# Reading a nanobody's interface with a HicB family protein

The starting design is a 112-residue nanobody (VHH) set against a HicB family protein from Devosiaceae.

Target sequence: MDSYLARFQPDGDGYLVTFPDIPEAITGGRTLSEALANAQDGLEVALLTYAGDGRPLPTPSPRPAEGGSFRRISVPAAIVAKLAFIDAFRASGMTQVALAAKLGKGETEVRRMLDPYHKTKLPTIEAGLRALGKRLVVRVEEAA

Starting nanobody: EVQLVESGGGLVQAGGSLRLSCVASGITLDDRVMAWYRQPPGNERDWVATIYRGFTRYADSVKGRFTVSRDNAKNTLYLQMNSLEPEDTATYYCWDTSNNIWGQGTLVTVSS

This is the structural model for those sequences.
Amino acid sequence: MDSYLARFQPDGDGYLVTFPDIPEAITGGRTLSEALANAQDGLEVALLTYAGDGRPLPTPSPRPAEGGSFRRISVPAAIVAKLAFIDAFRASGMTQVALAAKLGKGETEVRRMLDPYHKTKLPTIEAGLRALGKRLVVRVEEAA
Amino acid sequence: EVQLVESGGGLVQAGGSLRLSCVASGITLDDRVMAWYRQPPGNERDWVATIYRGFTRYADSVKGRFTVSRDNAKNTLYLQMNSLEPEDTATYYCWDTSNNIWGQGTLVTVSS
């Protein structure tokens, strides 16, 4: 899950932004540049909220129709990595105490790693994934 | 310090109406994306409504019965709830999505 469709709709002097796959999320901006930045921020907050509530992430709709009203908004790699770690932990059945012991960390630090709203540095995410038997793979592609 | 304080909850009979308020301090509501969520007893928190400027979205379960609005002069978010049903029983929260700030909640109980 690395991008979601966003509809950009002119509204007075600015733009309204909605996400077909995330009905809770609306945002906008007074310029296209502001609306794009807010769409990025709004998407991140929405996905972290799903994770915080223990809900499965919305499935992105596949290929959009060509047109000026839709754009794909990418999920930043740091957010994708964080969510992947949280998902792997939840699927593992491991306790936070057990993960803390395996990582040599305090329970408070593991709690922060599992808090969707806490920023976790990439090396820490990688260590958490390794403790869960996972390997993080990064790919770089042409921007759409 | 940013705070959101909900009020207006209470006991109401099915078919009745309530208006919830969420007073903000430490921020202005003007350009913020604000939302209402509710948590029924013993259940997960559900999205109710979102407002951005003059644009609104509603969960299917409340569409046509609930209206979200704001009064920028009073720095207050409102949720007008009409045709209330027992399944609307929940603690209702307002949320500033940009700062990830939640209020303390106000309980709504709808009796048969």
């Amino acid at each position: 899950m690395d991008s979601y469709l966003a509809r950009f709709q002119p509204d007075g002097d600015g733009y309204l932004v909605t996400f077909p796959d995330i009905p809770e999320a609306i945002t906008g901006g007074r310029t296209l540049s502001e609306a794009l930045a807010n769409a990025q921020d709004g998407l991140e907050v929405a996905l972290l909220t799903y994770a915080g509530d223990g809900r499965p992430l919305p499935t992105p709709s596949p290929r959009p129709a060509e047109g000026g009203s839709f754009r794909r908004i990418s999920v930043p790699a740091a957010i994708v990595a964080k969510l992947a770690f949280i998902d792997a932990f939840r699927a593992s059945g491991m306790t936070q105490v057990a993960l803390a012991a395996k990582l040599g960390k305090g329970e408070t630090e593991v709690r922060r790693m599992l808090d969707p709203y806490h920023k976790t540095k990439l090396p820490t995410i990688e260590a958490g994934l390794r403790a869960l038997g996972k390997r993080l793979v990064v790919r770089v592609e042409e921007a759409a | 310090e940013v705070q959101l304080v909900e009020s207006g909850g209470g006991l109401v009979q099915a078919g009745g109406s309530l208006r919830l308020s969420c007073v903000a301090s430490g921020i202005t509501l003007d350009d913020r994306v604000m939302a209402w969520y509710r948590q029924p007893p013993g259940n997960e928190r559900d999205w109710v409504a979102t407002i951005y400027r003059g644009f609104t979205r509603y969960a299917d379960s409340v569409k046509g019965r609930f209206t979200v609005s704001r009064d920028n002069a009073k720095n207050t978010l409102y949720l007008q709830m009409n045709s209330l049903e027992p399944e609307d029983t929940a603690t209702y929260y307002c949320w500033d999505t940009s700062n990830n700030i939640w209020g303390q909640g106000t309980l709504v109980t709808v009796s048969s």

Residues are numbered sequentially along each chain, not by an antibody scheme. The structures and outcomes here all come from prediction, and no binding has been measured.

The nanobody's CDR2 lies across the target's strands, with Thr50, Tyr52 and Arg57 around target Ile26, and Phe55 against target Asp11 and Leu16. In CDR1, Val33 meets target Thr27 and Asp31 pairs with target Arg30. CDR3 places Trp95 on a target helix and Asn100 on target Tyr117. From the framework, Arg45 forms a salt bridge with target Asp53, and Trp47 rests on target Pro23 and Glu24.

Each mutant is made from, and compared with, the best design so far, called the template.

## CDR2 and the target's strands

Is the Y52N mutant predicted to bind more tightly than the template? No, predicted binding is far weaker. Tyr52 in CDR2 spreads its ring over target Leu16, Ile26, Thr27 and Gly28, whereas the asparagine mutant finds no reliable pose. A short polar amide probably cannot cover this patch, where glycine leaves the target's backbone exposed.

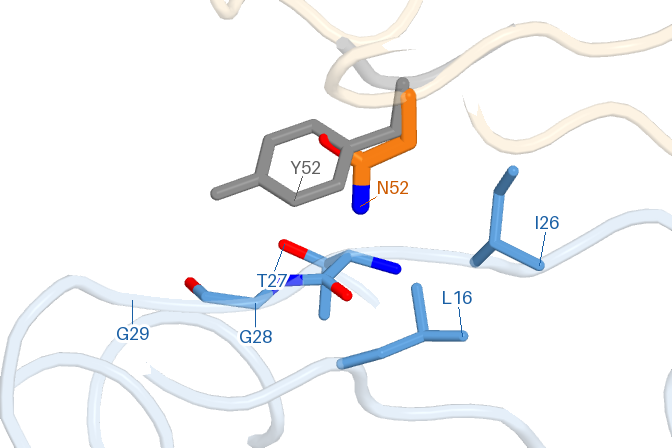
Y52N laid onto the template's pose near target Leu16 and Ile26 to Gly29, with the old side chain gray, the new one orange and target residues blue. In every panel, a dashed line is a polar contact in that particular model; a bond that most other predictions lack is treated as absent in the text.

Where does T50Y/T97L/N100Y belong: stronger binder, weaker binder or no change? It is a much weaker binder in the prediction. In the template, Thr50 hydrogen-bonds to the backbone of target Glu24 and packs against Ile26, while CDR3's Thr97 grazes target Val45 and Asn100 meets target Tyr117. The mutant cannot be placed with confidence. Three larger side chains may crowd the interface, but none can be blamed individually.

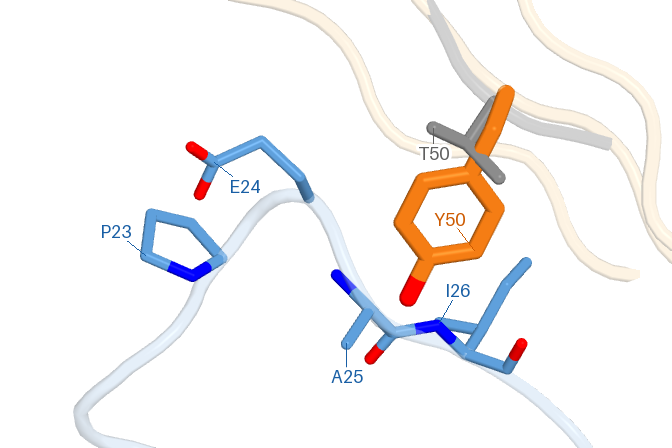
T50Y laid onto the template's pose beside target Pro23 to Ile26.

Does Y52R improve predicted binding, or is it a liability? It is a severe liability. Tyrosine's packing on the strands gives way to an uncertain pose. Arginine has the reach, but a flexible, charged chain seems a poor replacement for a ring on this uncharged patch.

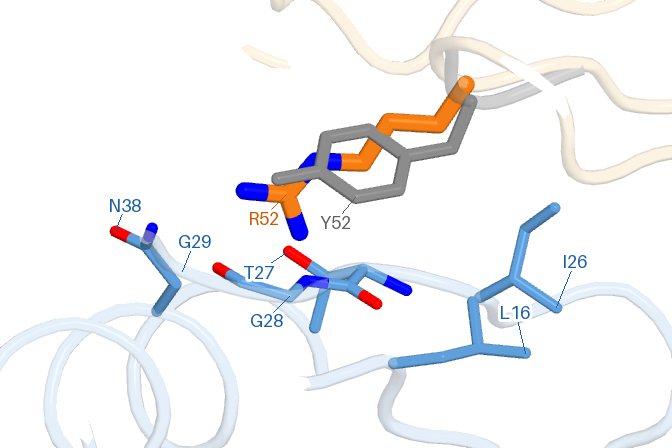
Y52R laid onto the template's pose near target Leu16, Ile26 to Gly29 and Asn38.

If we make F55H, do we lose predicted affinity? No, we gain it. Phe55 in CDR2 only packs against target Asp11 and Leu16. Histidine keeps both contacts and adds a hydrogen bond to Asp11, so the gain plausibly comes from offering the carboxylate a polar partner. This mutant becomes the template.

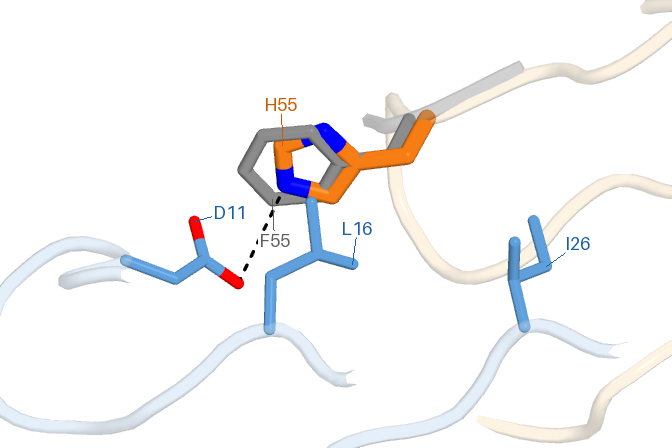
F55H beside target Asp11, Leu16 and Ile26.

Is it correct to expect H55W to outperform the template? No, it underperforms badly in the prediction. Tryptophan makes the same hydrogen bond to target Asp11 and the same packing on Asp11 and Leu16, so its own contacts do not explain the fall. The nanobody's nearby Arg53 does lose a salt bridge to Asp11, which may contribute. The template keeps His55.

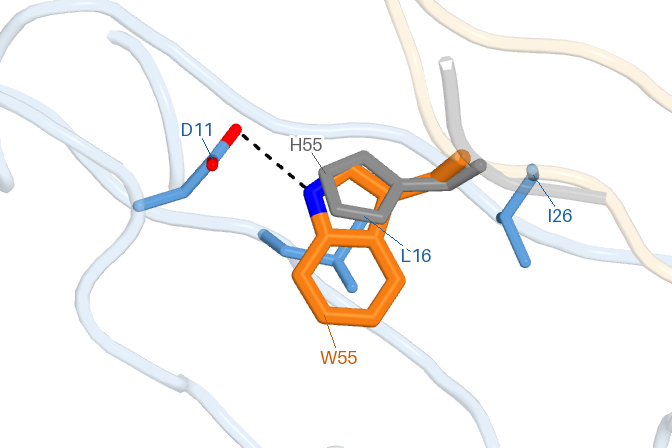
H55W beside target Asp11, Leu16 and Ile26.

Judge R32K/R57Q/T97S: does predicted binding drop? No, it holds about steady. Position 32 in CDR1 has no lasting target contact with either residue, Gln57 packs on target Ile26 as arginine does, and Ser97 brushes target Val45 as threonine does. Elsewhere, the nanobody's Arg53 escapes a like-charge encounter with target Arg30, while its Trp95 loses target Thr49. These small shifts may offset each other, and the template stays.

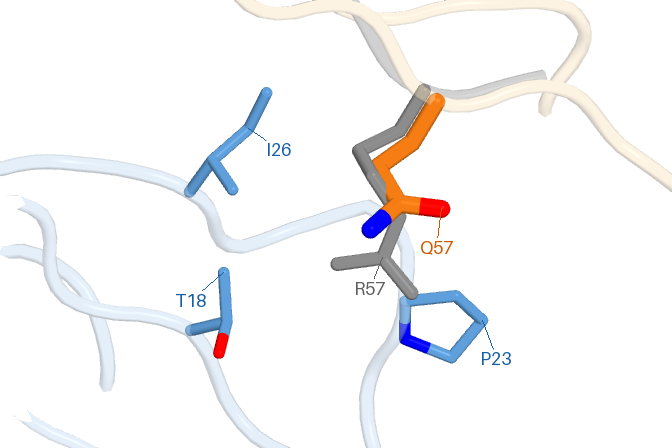
R57Q near target Thr18, Pro23 and Ile26.

Should we expect Y52I to bind the target more tightly than the template does? No, computed binding is far weaker. Tyrosine's contacts with target Leu16 and Ile26 to Gly28 are replaced by no dependable pose. Hydrophobicity alone appears insufficient, perhaps because branched isoleucine lacks the ring's flat face and reach.

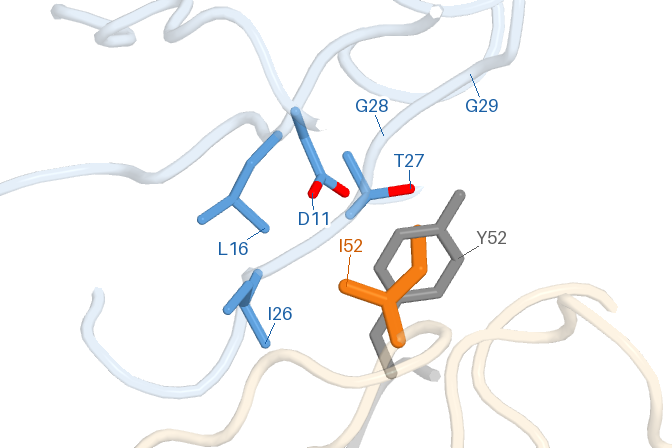
Y52I near target Asp11, Leu16 and Ile26 to Gly29.

## CDR3 and the target's helix

Does W95F sort as a stronger binder, a weaker one or no change? It is predicted to be stronger. Trp95 in CDR3 packs on target Val45 and Thr49, while phenylalanine keeps only Val45. Losing a contact does not explain a gain, though the smaller ring may settle more easily against the helix. Phe95 joins the template.

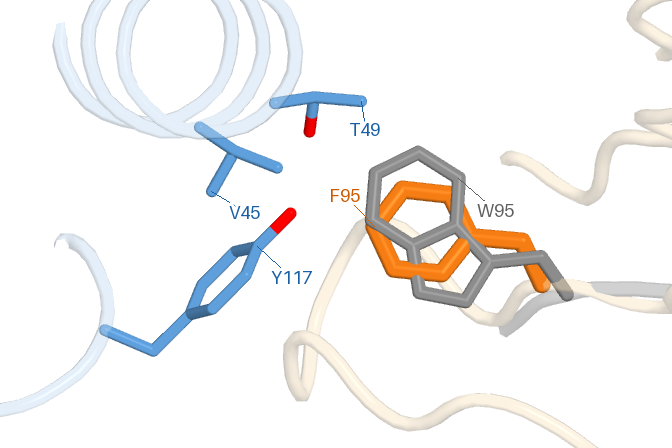
W95F beside target Val45, Thr49 and Tyr117.

Is N100G expected to help binding, or to be a liability? It helps, in the prediction. Asn100 in CDR3 packs against target Tyr117, whereas glycine only skims Tyr117 and Val45. Removing the side chain may make room for neighbouring residues or let the loop bend more comfortably. Gly100 is carried forward.

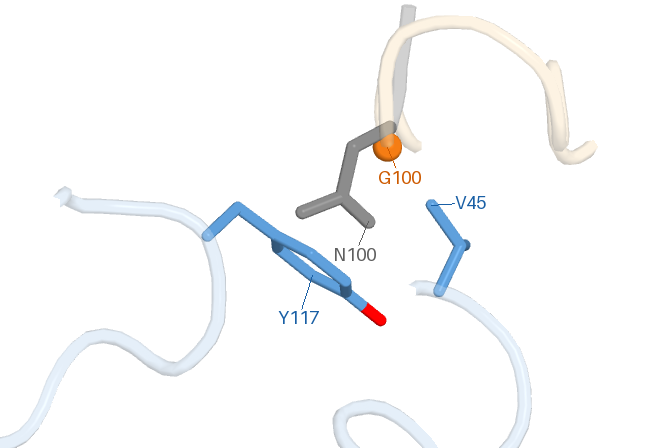
N100G beside target Val45 and Tyr117.

## Contacts across the three loops

Does making Y52Q cost predicted affinity? Yes, it falls sharply. In this template, Tyr52 both packs on the strands and hydrogen-bonds to the backbone of target Gly29. The glutamine mutant has no trustworthy pose. Its amide can form hydrogen bonds, but presumably cannot replace the ring's broad surface.

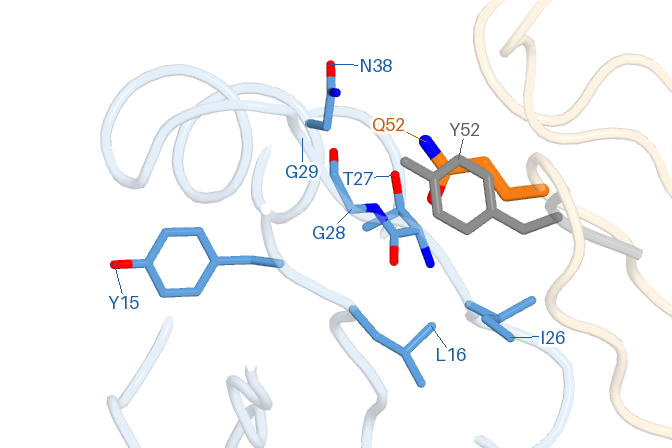
Y52Q near target Tyr15, Leu16, Ile26 to Gly29 and Asn38.

Would it be fair to say that V33S/H55W/N99R outperforms the template? Yes, its predicted binding is stronger. Val33 in CDR1 packs on target Ile26 and Thr27, and serine trades that for a hydrogen bond to the Ile26 backbone. Trp55 retains histidine's contacts with target Asp11 and Leu16. In CDR3, Asn99 has no persistent contact, and arginine just reaches target Val45.

No substitution can be credited separately. H55W fares badly alone in an earlier template, so its effect probably depends on the surrounding residues. All three enter the template.

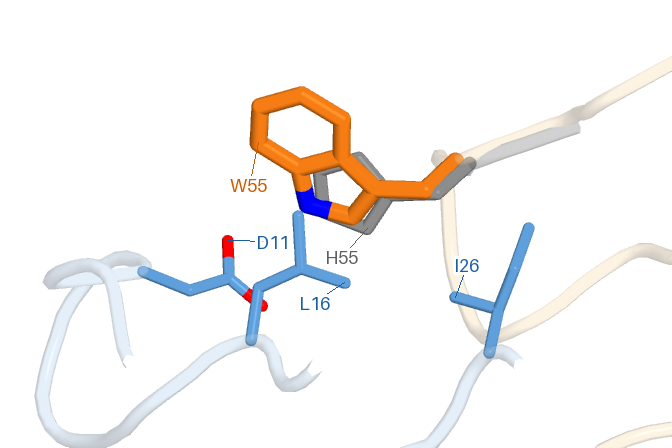
H55W in the triple mutant, beside target Asp11, Leu16 and Ile26.

Consider Y52A: does computed binding decline? Yes, steeply. Alanine removes the ring that packs on the strands and the hydroxyl available to target Gly29, and no convincing pose emerges. A methyl group likely leaves most of the patch uncovered.

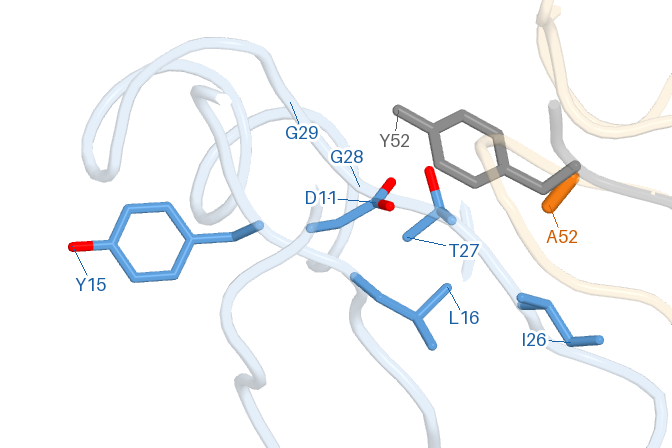
Y52A laid onto the template's pose near target Asp11, Leu16 and Ile26 to Gly29.

Is T97N predicted to bind more tightly than the template? No, binding is essentially unchanged. Thr97 in CDR3 lightly touches target Asp41, Gly42 and Val45, and asparagine is just as loosely engaged with Glu24, Gly42 and Val45. The position seems peripheral enough to accept either small polar residue. The template keeps threonine.

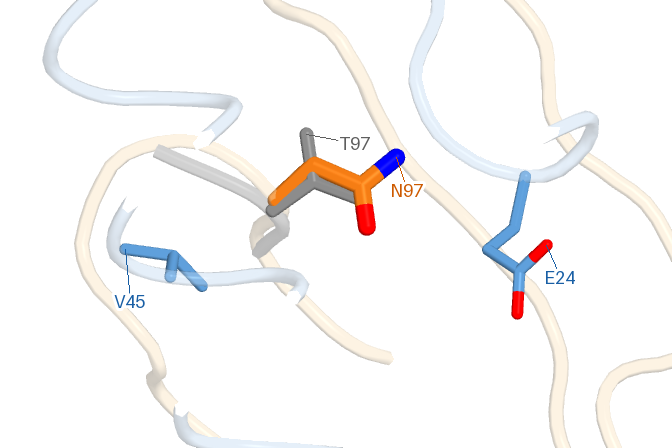
T97N near target Glu24 and Val45.

Which bin takes G100V: stronger, weaker or unchanged? Weaker, according to the prediction. Valine turns glycine's glancing contacts with target Val45 and Tyr117 into real packing. However, the nanobody's Phe95 loses its packing on Tyr117, and framework Trp102 loses its hydrogen bond to the same residue. Valine seems to gain its contacts at its neighbours' expense, and Gly100 stays.

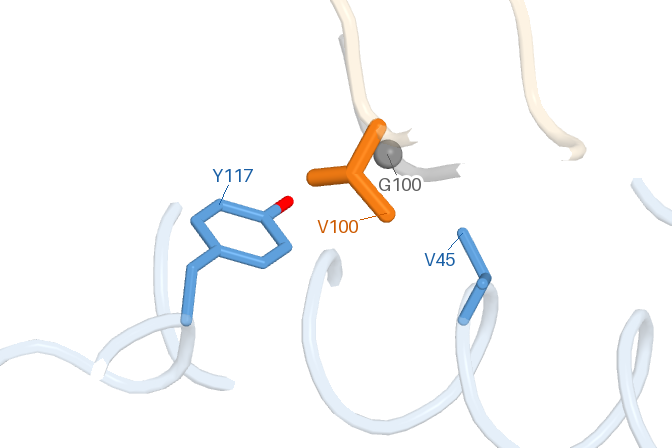
G100V beside target Val45 and Tyr117.

Is Y52H an improvement in predicted binding, or a liability? It is a large liability. Histidine still packs on target Ile26, Thr27 and Gly28, but loses Leu16 and the hydrogen bond to Gly29. The nanobody's Phe95 and Trp102 also lose their contacts with target Tyr117. The smaller ring apparently fills only part of tyrosine's role, and the template is unchanged.

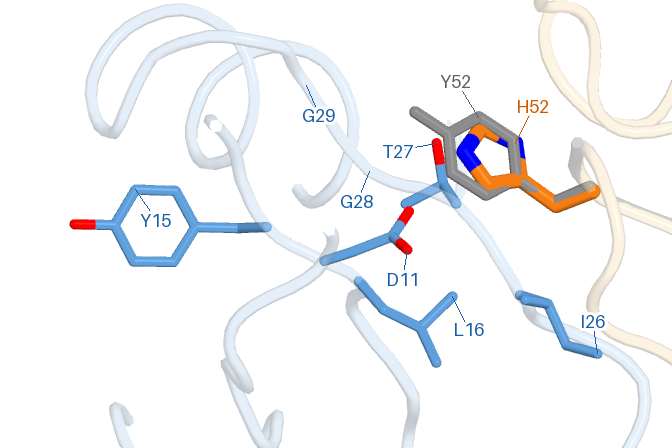
Y52H near target Asp11, Tyr15, Leu16 and Ile26 to Gly29.

## What the target asks of a binder

The best design carries V33S/F55W/W95F/N99R/N100G. It is predicted to bind far better than the starting nanobody, with a confidently modelled interface.

Final nanobody: EVQLVESGGGLVQAGGSLRLSCVASGITLDDRSMAWYRQPPGNERDWVATIYRGWTRYADSVKGRFTVSRDNAKNTLYLQMNSLEPEDTATYYCFDTSRGIWGQGTLVTVSS

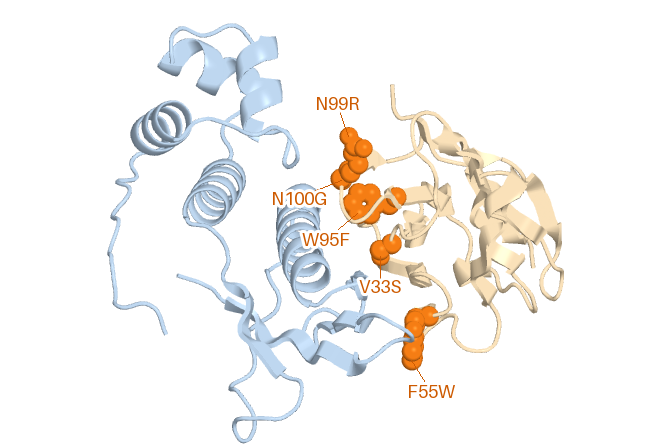
The final complex, with the target pale blue, the nanobody pale orange and side chains that differ from the start as orange spheres.

Above all, the predictions favor tyrosine at nanobody position 52, covering target Leu16 and Ile26 to Gly28 and hydrogen-bonding to Gly29. Asparagine, arginine, isoleucine, glutamine, alanine and histidine all fare far worse. Nearby, Thr50 and Ser33 hydrogen-bond to the target's backbone, although neither is tested alone.

At position 55, they favor a ring that can donate a hydrogen bond to target Asp11, which also forms a salt bridge with nanobody Arg53. Histidine helps by itself, while tryptophan appears in an improved design only alongside other substitutions.

Near target Val45 and Tyr117, they favor phenylalanine over tryptophan at 95 and glycine at 100, with the nanobody's Trp102 hydrogen-bonding to Tyr117. Position 97 tolerates small polar residues. The framework's Arg45 and Trp47 complete the interface at target Asp53 and at Pro23 and Glu24, respectively.

The changes to avoid, on these predictions, are replacing Tyr52, adding bulk at 100, and enlarging 50, 97 and 100 together.